Scientist: The target is a DsrE/DsrF-like family protein from Pseudomonadota: MKFRLGIAIVMMAMAVFSTSGPAGAGERYGQQKVVYHINGDGGPEGKLYKAALTNVQNHVNAVGRDNIEVKIVLHGDGLKLLMQAQDDVTLQSAVTSLKTQNVSFLVCNNTLTGRHIDFESELFEVFDDDIVPSGVAELSHLQQQGYTYIKP

The starting binder is: SLEDRLDKGLNRVRKLFKMKNGYKKAKPIYKKYIEFMKKYPDLDDDEKEEILSELEAFIEEAEAAAE

This is the structural model for those sequences.
Amino acid sequence: MKFRLGIAIVMMAMAVFSTSGPAGAGERYGQQKVVYHINGDGGPEGKLYKAALTNVQNHVNAVGRDNIEVKIVLHGDGLKLLMQAQDDVTLQSAVTSLKTQNVSFLVCNNTLTGRHIDFESELFEVFDDDIVPSGVAELSHLQQQGYTYIKP
Amino acid sequence: SLEDRLDKGLNRVRKLFKMKNGYKKAKPIYKKYIEFMKKYPDLDDDEKEEILSELEAFIEEAEAAAE
Repeated sequence: MKFRLGIAIVMMAMAVFSTSGPAGAGERYGQQKVVYHINGDGGPEGKLYKAALTNVQNHVNAVGRDNIEVKIVLHGDGLKLLMQAQDDVTLQSAVTSLKTQNVSFLVCNNTLTGRHIDFESELFEVFDDDIVPSGVAELSHLQQQGYTYIKP
Repeated sequence: SLEDRLDKGLNRVRKLFKMKNGYKKAKPIYKKYIEFMKKYPDLDDDEKEEILSELEAFIEEAEAAAE
């Protein structure tokens, strides 16, 4: 009776458990669009920036890189994250790694012009299409487009 | 290894951004590089080799033009 059927059920149960068990945080969270707001100083040696980018990395890992779109809006003192990444290898590596994981860094033009920052020479790997007219307007715009807001 | 070449190529693109005539040529190569790195875990070794060789050729051409 159960002999051969019992073996098949065990093998299918293991396969089902492998696919339907706690498969990982990505299934729990589904598809996400998120905007991170960074406008503050990073503190000593950029520790607050490094913590914020770790939070973004944890978020991407939990949802799955194919299931999430992350935008990081930098304005005010927050631009210092990308200034420090010019020389801080930890920040530099985190920024580059996150860019390969569907994370984009958006830079406020009002901060650039108001502080006389030349983005090509002063900000780590920022291009003209990374620049938005207003950081706060971009935050509002993205939230209206369905991005959830996080201040890390 | 493919990973060593990937890292070396990215550093070559970064150097191009710092050269007087390198920025305009480096920008499109860098964007292709990031898109490749995004897909890299999902590619097989033949696909990785083909794309990486193409990127290395673009970098070499840009380096020659920037000098």

Every structure and binding outcome we discuss is a computed prediction, not a measurement.

Can I order I34S without worrying about losing binding?

Colleague: No, predicted binding drops sharply. I34, on the binder's second helix, rests against target K99 and T100. With serine there is no reliable pose, probably because a small polar group cannot replace that hydrophobic contact.

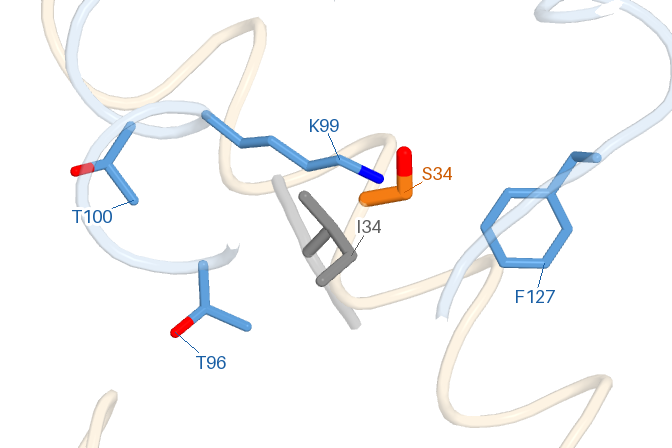
I34S with target T96, K99, T100 and F127, showing the old side chain in gray, the new in orange and target residues in blue. Dashes in these pictures mark polar contacts in a single prediction; the description keeps to bonds found in a majority of the models.

Scientist: Would K38L strengthen the binder's grip?

Colleague: No, the modelled grip weakens. Binder K38, one turn further along, lies against target T100, and leucine leaves the docking uncertain. Lysine's reach or charged tip may matter here.

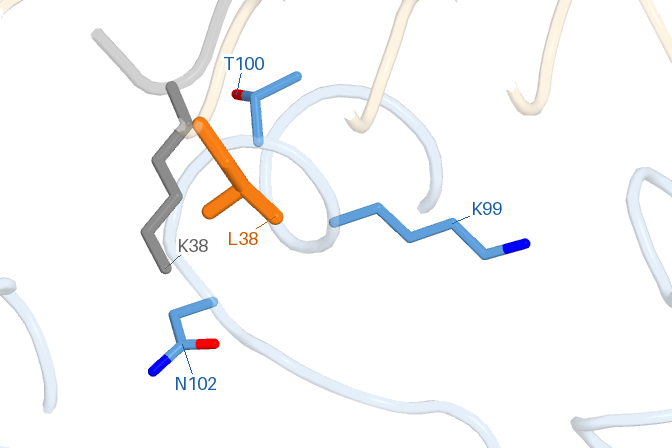
K38L with target K99, T100 and N102.

Scientist: Does binding get worse or better with D4E?

Colleague: Neither, the prediction suggests. At this first-helix position, neither acidic residue keeps contact with the target. Binder I34 loses touch with target T100 at no evident cost, and the starting design remains our template.

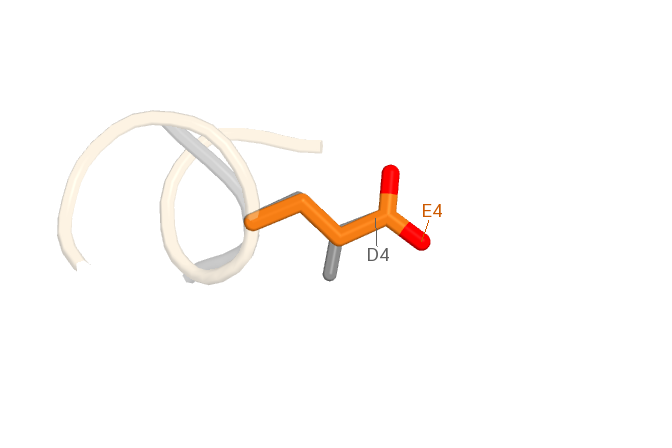
D4E, with no target residue near enough to draw.

Scientist: Can I order K31Y without losing binding?

Colleague: Yes, binding is expected to hold steady. On the second helix, K31's salt bridge to target D129 gives way to tyrosine packing against target F127. Binder M37 gains target T96, while binder I34 loses target K99. The exchanges seem to cancel, and the template stays.

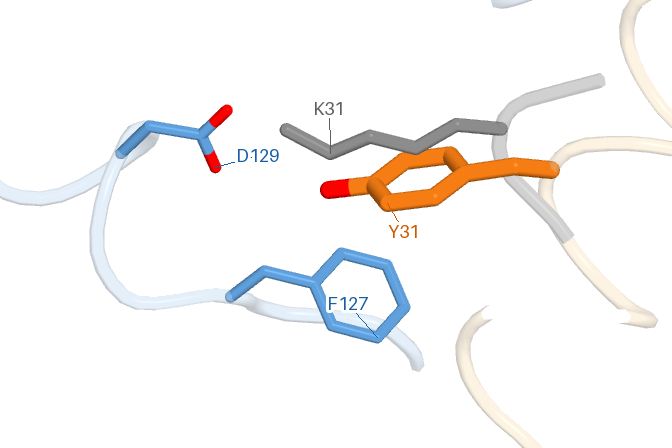
K31Y with target F127 and D129.

Scientist: Would F17A tighten the grip?

Colleague: Yes, predicted binding strengthens, and this design becomes the template. Binder F17, on the first helix, leans on target F127, whereas alanine makes no lasting contact here. Losing a contact doesn't explain the gain, though removing the ring might relieve crowding.

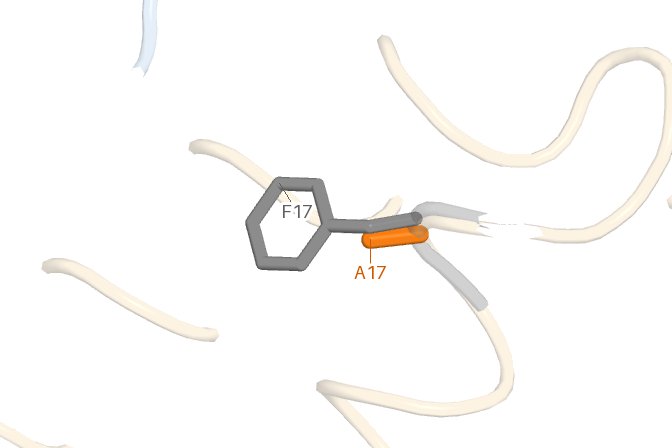
F17A, with the old binder laid onto the new pose and no target residue near enough to draw.

Scientist: Is binding worse or better with P41I?

Colleague: Much worse, by the prediction. Binder P41, in the second helix, only grazes target M14, yet isoleucine leaves no convincing pose. Proline restricts the backbone, so its role may be to shape the binder.

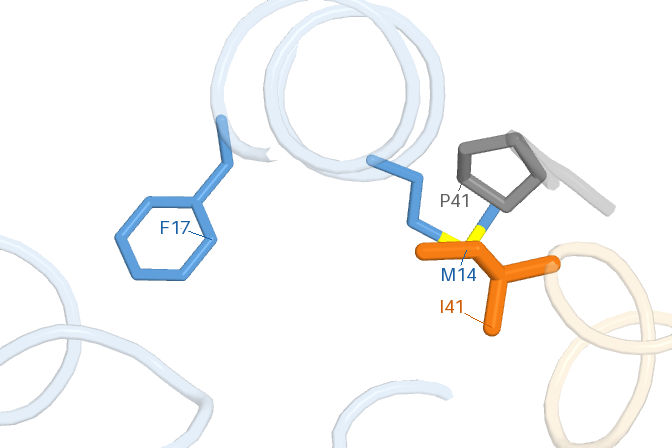
P41I with target M14 and F17.

Scientist: Is L10H safe to order?

Colleague: No, computed binding falls steeply. L10, on the first helix, just brushes target T96, but the histidine design has no dependable placement. Leucine may support the binder's hydrophobic core, where a polar ring would fit poorly.

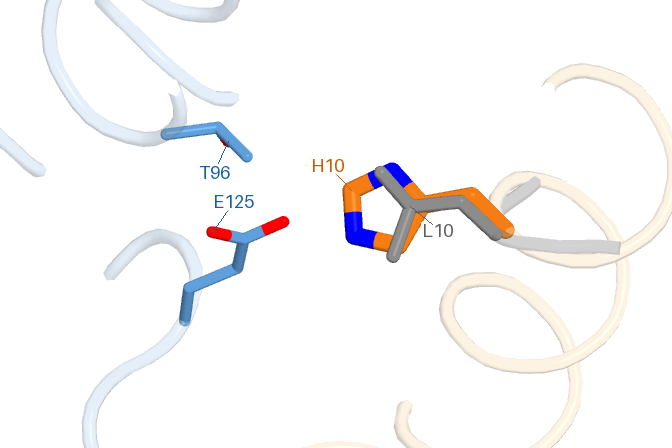
L10H laid onto the earlier design's pose, with target T96 and E125.

Scientist: Would M37I strengthen the hold on the target?

Colleague: No, it greatly weakens the predicted hold. From the second helix, M37 contacts target M14 and T100, and isoleucine leaves the pose unresolved. Both are hydrophobic, so methionine's flexible, unbranched shape is probably what fits.

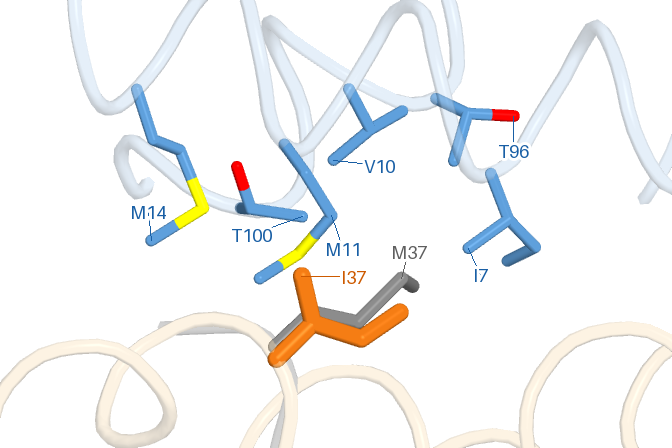
M37I with target I7, V10, M11, M14, T96 and T100.

Scientist: Does K31Y make binding worse or better now that the template carries F17A?

Colleague: Better, according to the prediction. The salt bridge from position 31 to target D129 goes again, and tyrosine only skims target F127, D129 and D130. This time, however, the pose shifts and binder K27 picks up a salt bridge to D129, which may explain the gain. A mutation's value can depend on the rest of the binder. The template is now F17A+K31Y.

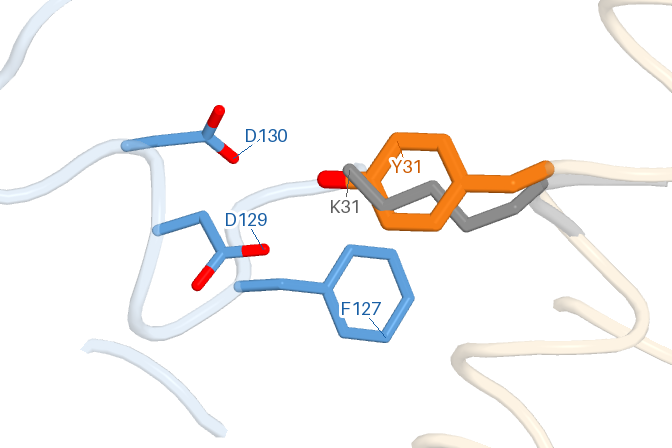
K31Y with target F127, D129 and D130.

Scientist: Can I order I34S on this template without losing binding?

Colleague: No, a large loss is predicted again. I34 still sits against target K99 and T100, and serine again yields no trustworthy pose. The need for nonpolar bulk seems to persist.

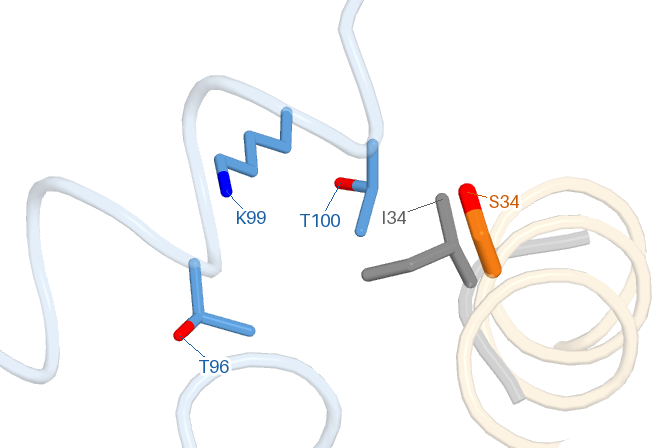
I34S laid onto the earlier design's pose, with target T96, K99 and T100.

Scientist: Would L6I improve the grip?

Colleague: No, modelled binding stays roughly where it was. Neither residue steadily touches the target from this first-helix position, and the swap preserves size and hydrophobicity. The template keeps L6.

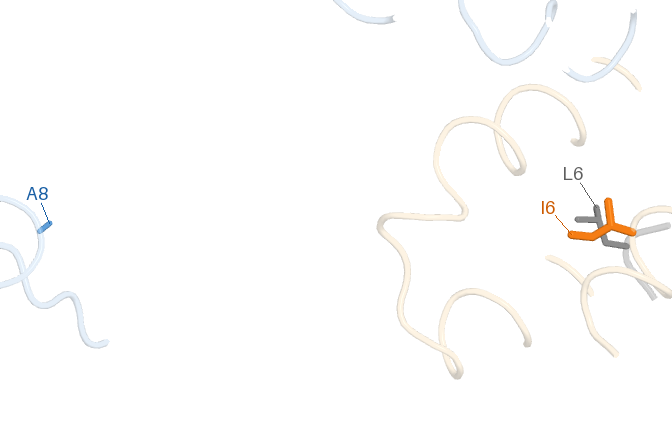
L6I with target A8.

Scientist: Which way does binding go with Y23N?

Colleague: It is predicted to get far better. Y23, on the second helix, lies against target F119, E120 and F127 and hydrogen-bonds to the backbone of target D128. Asparagine keeps the E120 and F127 contacts and bonds to the backbone of target V126 instead.

Elsewhere, binder Y30 gains packing against target K99, and binder Y31 a hydrogen bond to target D129. Binder K18 loses its hydrogen bonds to target Q86 and the backbones of target E120 and L123. The shorter amide may let the second helix seat more snugly, outweighing those losses. The template becomes F17A+Y23N+K31Y.

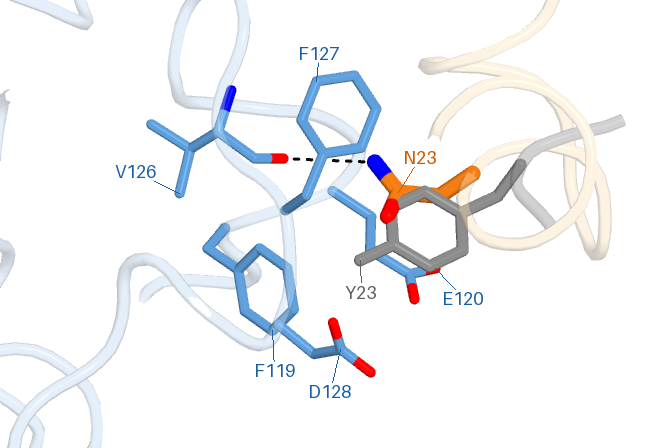
Y23N with target F119, E120, V126, F127 and D128.

Scientist: Could I order K27N and keep the binding?

Colleague: No, expected binding drops a long way. K27, on the second helix, lies along target F127 and forms salt bridges with target D128 and D129. Asparagine still touches F127 but offers that acidic pair only a hydrogen bond to D129. The pose shifts and binder Y31 loses its own bond to D129. Binder K18 regains its earlier hydrogen bonds, which apparently cannot make up for the missing positive charge.

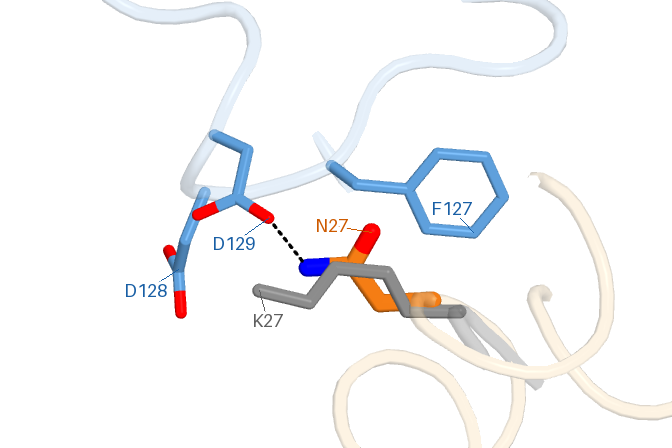
K27N with target F127, D128 and D129.

Scientist: Would Y30E give a firmer grip?

Colleague: No, the predicted grip is far weaker. From the second helix, Y30 hydrogen-bonds to target K99 and E125 and presses against both, as well as target F127. Glutamate still touches E125 and F127, but probably repels the negatively charged E125.

The binder moves: its A17 and N23 lose the contacts they have with F127 in the template, and N23 loses its bond to target V126. New links from binder K18 to target Q86 and D87, and from binder K27 to the backbone of target E120, don't compensate.

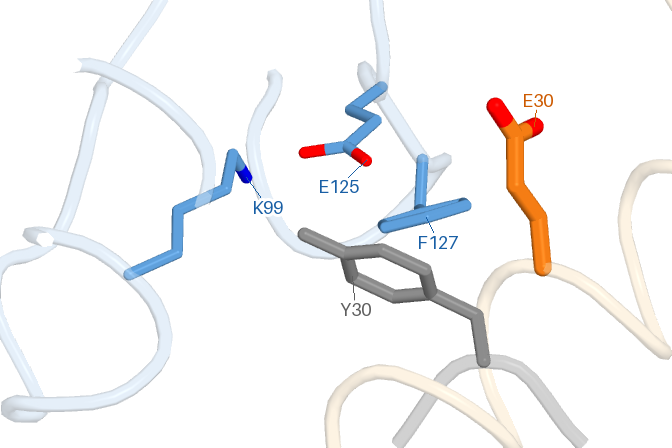
Y30E with target K99, E125 and F127.

Scientist: Is I34L worse or better for binding?

Colleague: Neither, as modelled. Leucine keeps the contact with target K99 but not T100, and binder Y30 stops packing against K99. Set beside serine, this suggests hydrophobic bulk matters more here than exact shape. The template keeps I34.

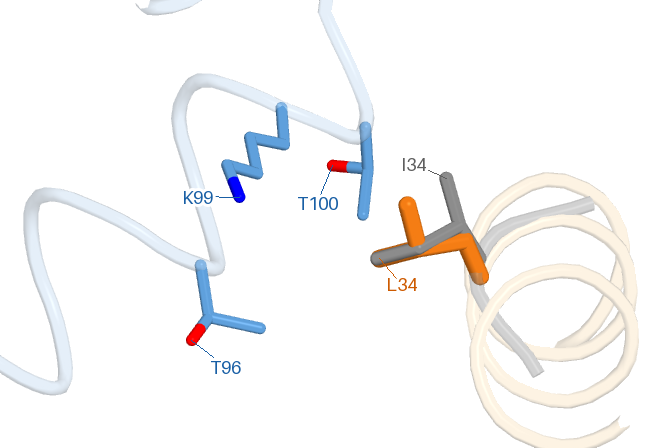
I34L with target T96, K99 and T100.

Scientist: Can I order L10N without risking binding?

Colleague: No, binding is predicted to drop. L10 lightly touches target T96 and E125, while asparagine holds no steady contact. As with histidine, a polar group may disturb the binder's own packing.

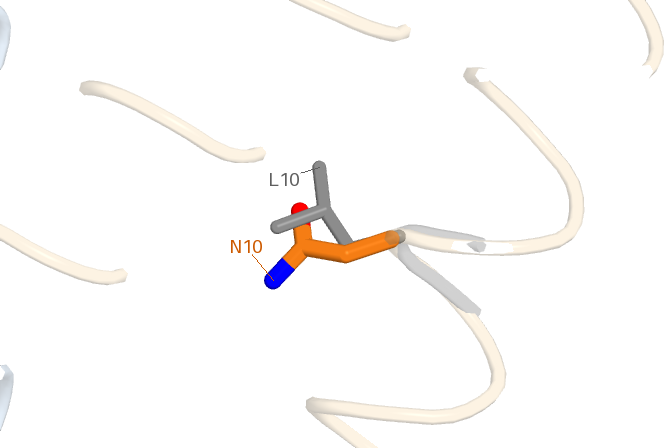
L10N, with the old binder laid onto the new pose and no target residue near enough to draw.

Scientist: Would A26L strengthen binding?

Colleague: No, computed binding is much weaker. A26, on the second helix, just reaches target F127. Leucine, though larger, makes no stable target contact, and binder A17 loses F127 too. The extra bulk may distort how the helices meet around that ring.

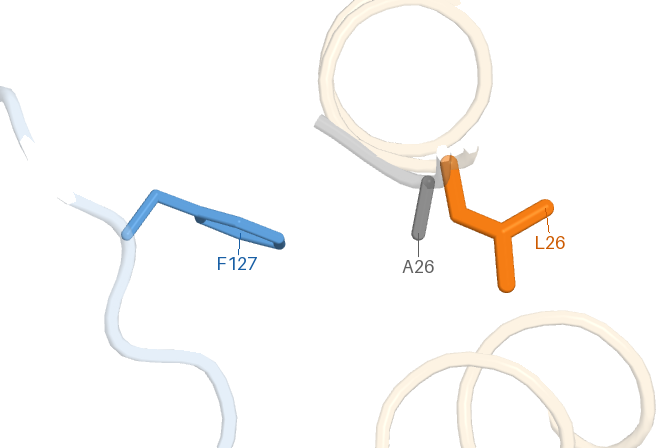
A26L with target F127.

Scientist: Which design is best overall?

Colleague: F17A+Y23N+K31Y, which has a confidently modelled interface and is predicted to bind far better than the start: SLEDRLDKGLNRVRKLAKMKNGNKKAKPIYYKYIEFMKKYPDLDDDEKEEILSELEAFIEEAEAAAE

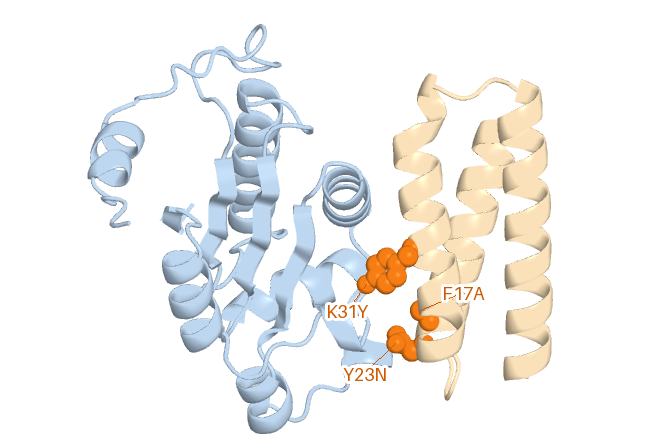
The whole final complex, with the target pale blue, the binder pale orange and side chains that differ from the start as orange spheres.

Scientist: What does this target want from a binder?

Colleague: The predictions favor surrounding target F127 with binder A17, N23, K27 and Y30. That means small residues at 17 and nearby 26, a short amide at 23 to bond with the target backbone, and a positive charge at 27 for target D128 and D129. Tyrosine suits 30, bonding to target K99 and E125, and helps at 31 once A17 is present.

Around target T96, K99 and T100, they favor isoleucine or leucine at binder position 34, methionine at 37 and lysine at 38. Binder R14 hydrogen-bonds to target T96 and forms a salt bridge with target E125, though no mutation tests it.

They disfavor an acid at 30, a neutral amide at 27, serine at 34, branching at 37 and bulk at 26. They also favor keeping binder L10 and P41, however little those residues touch the target.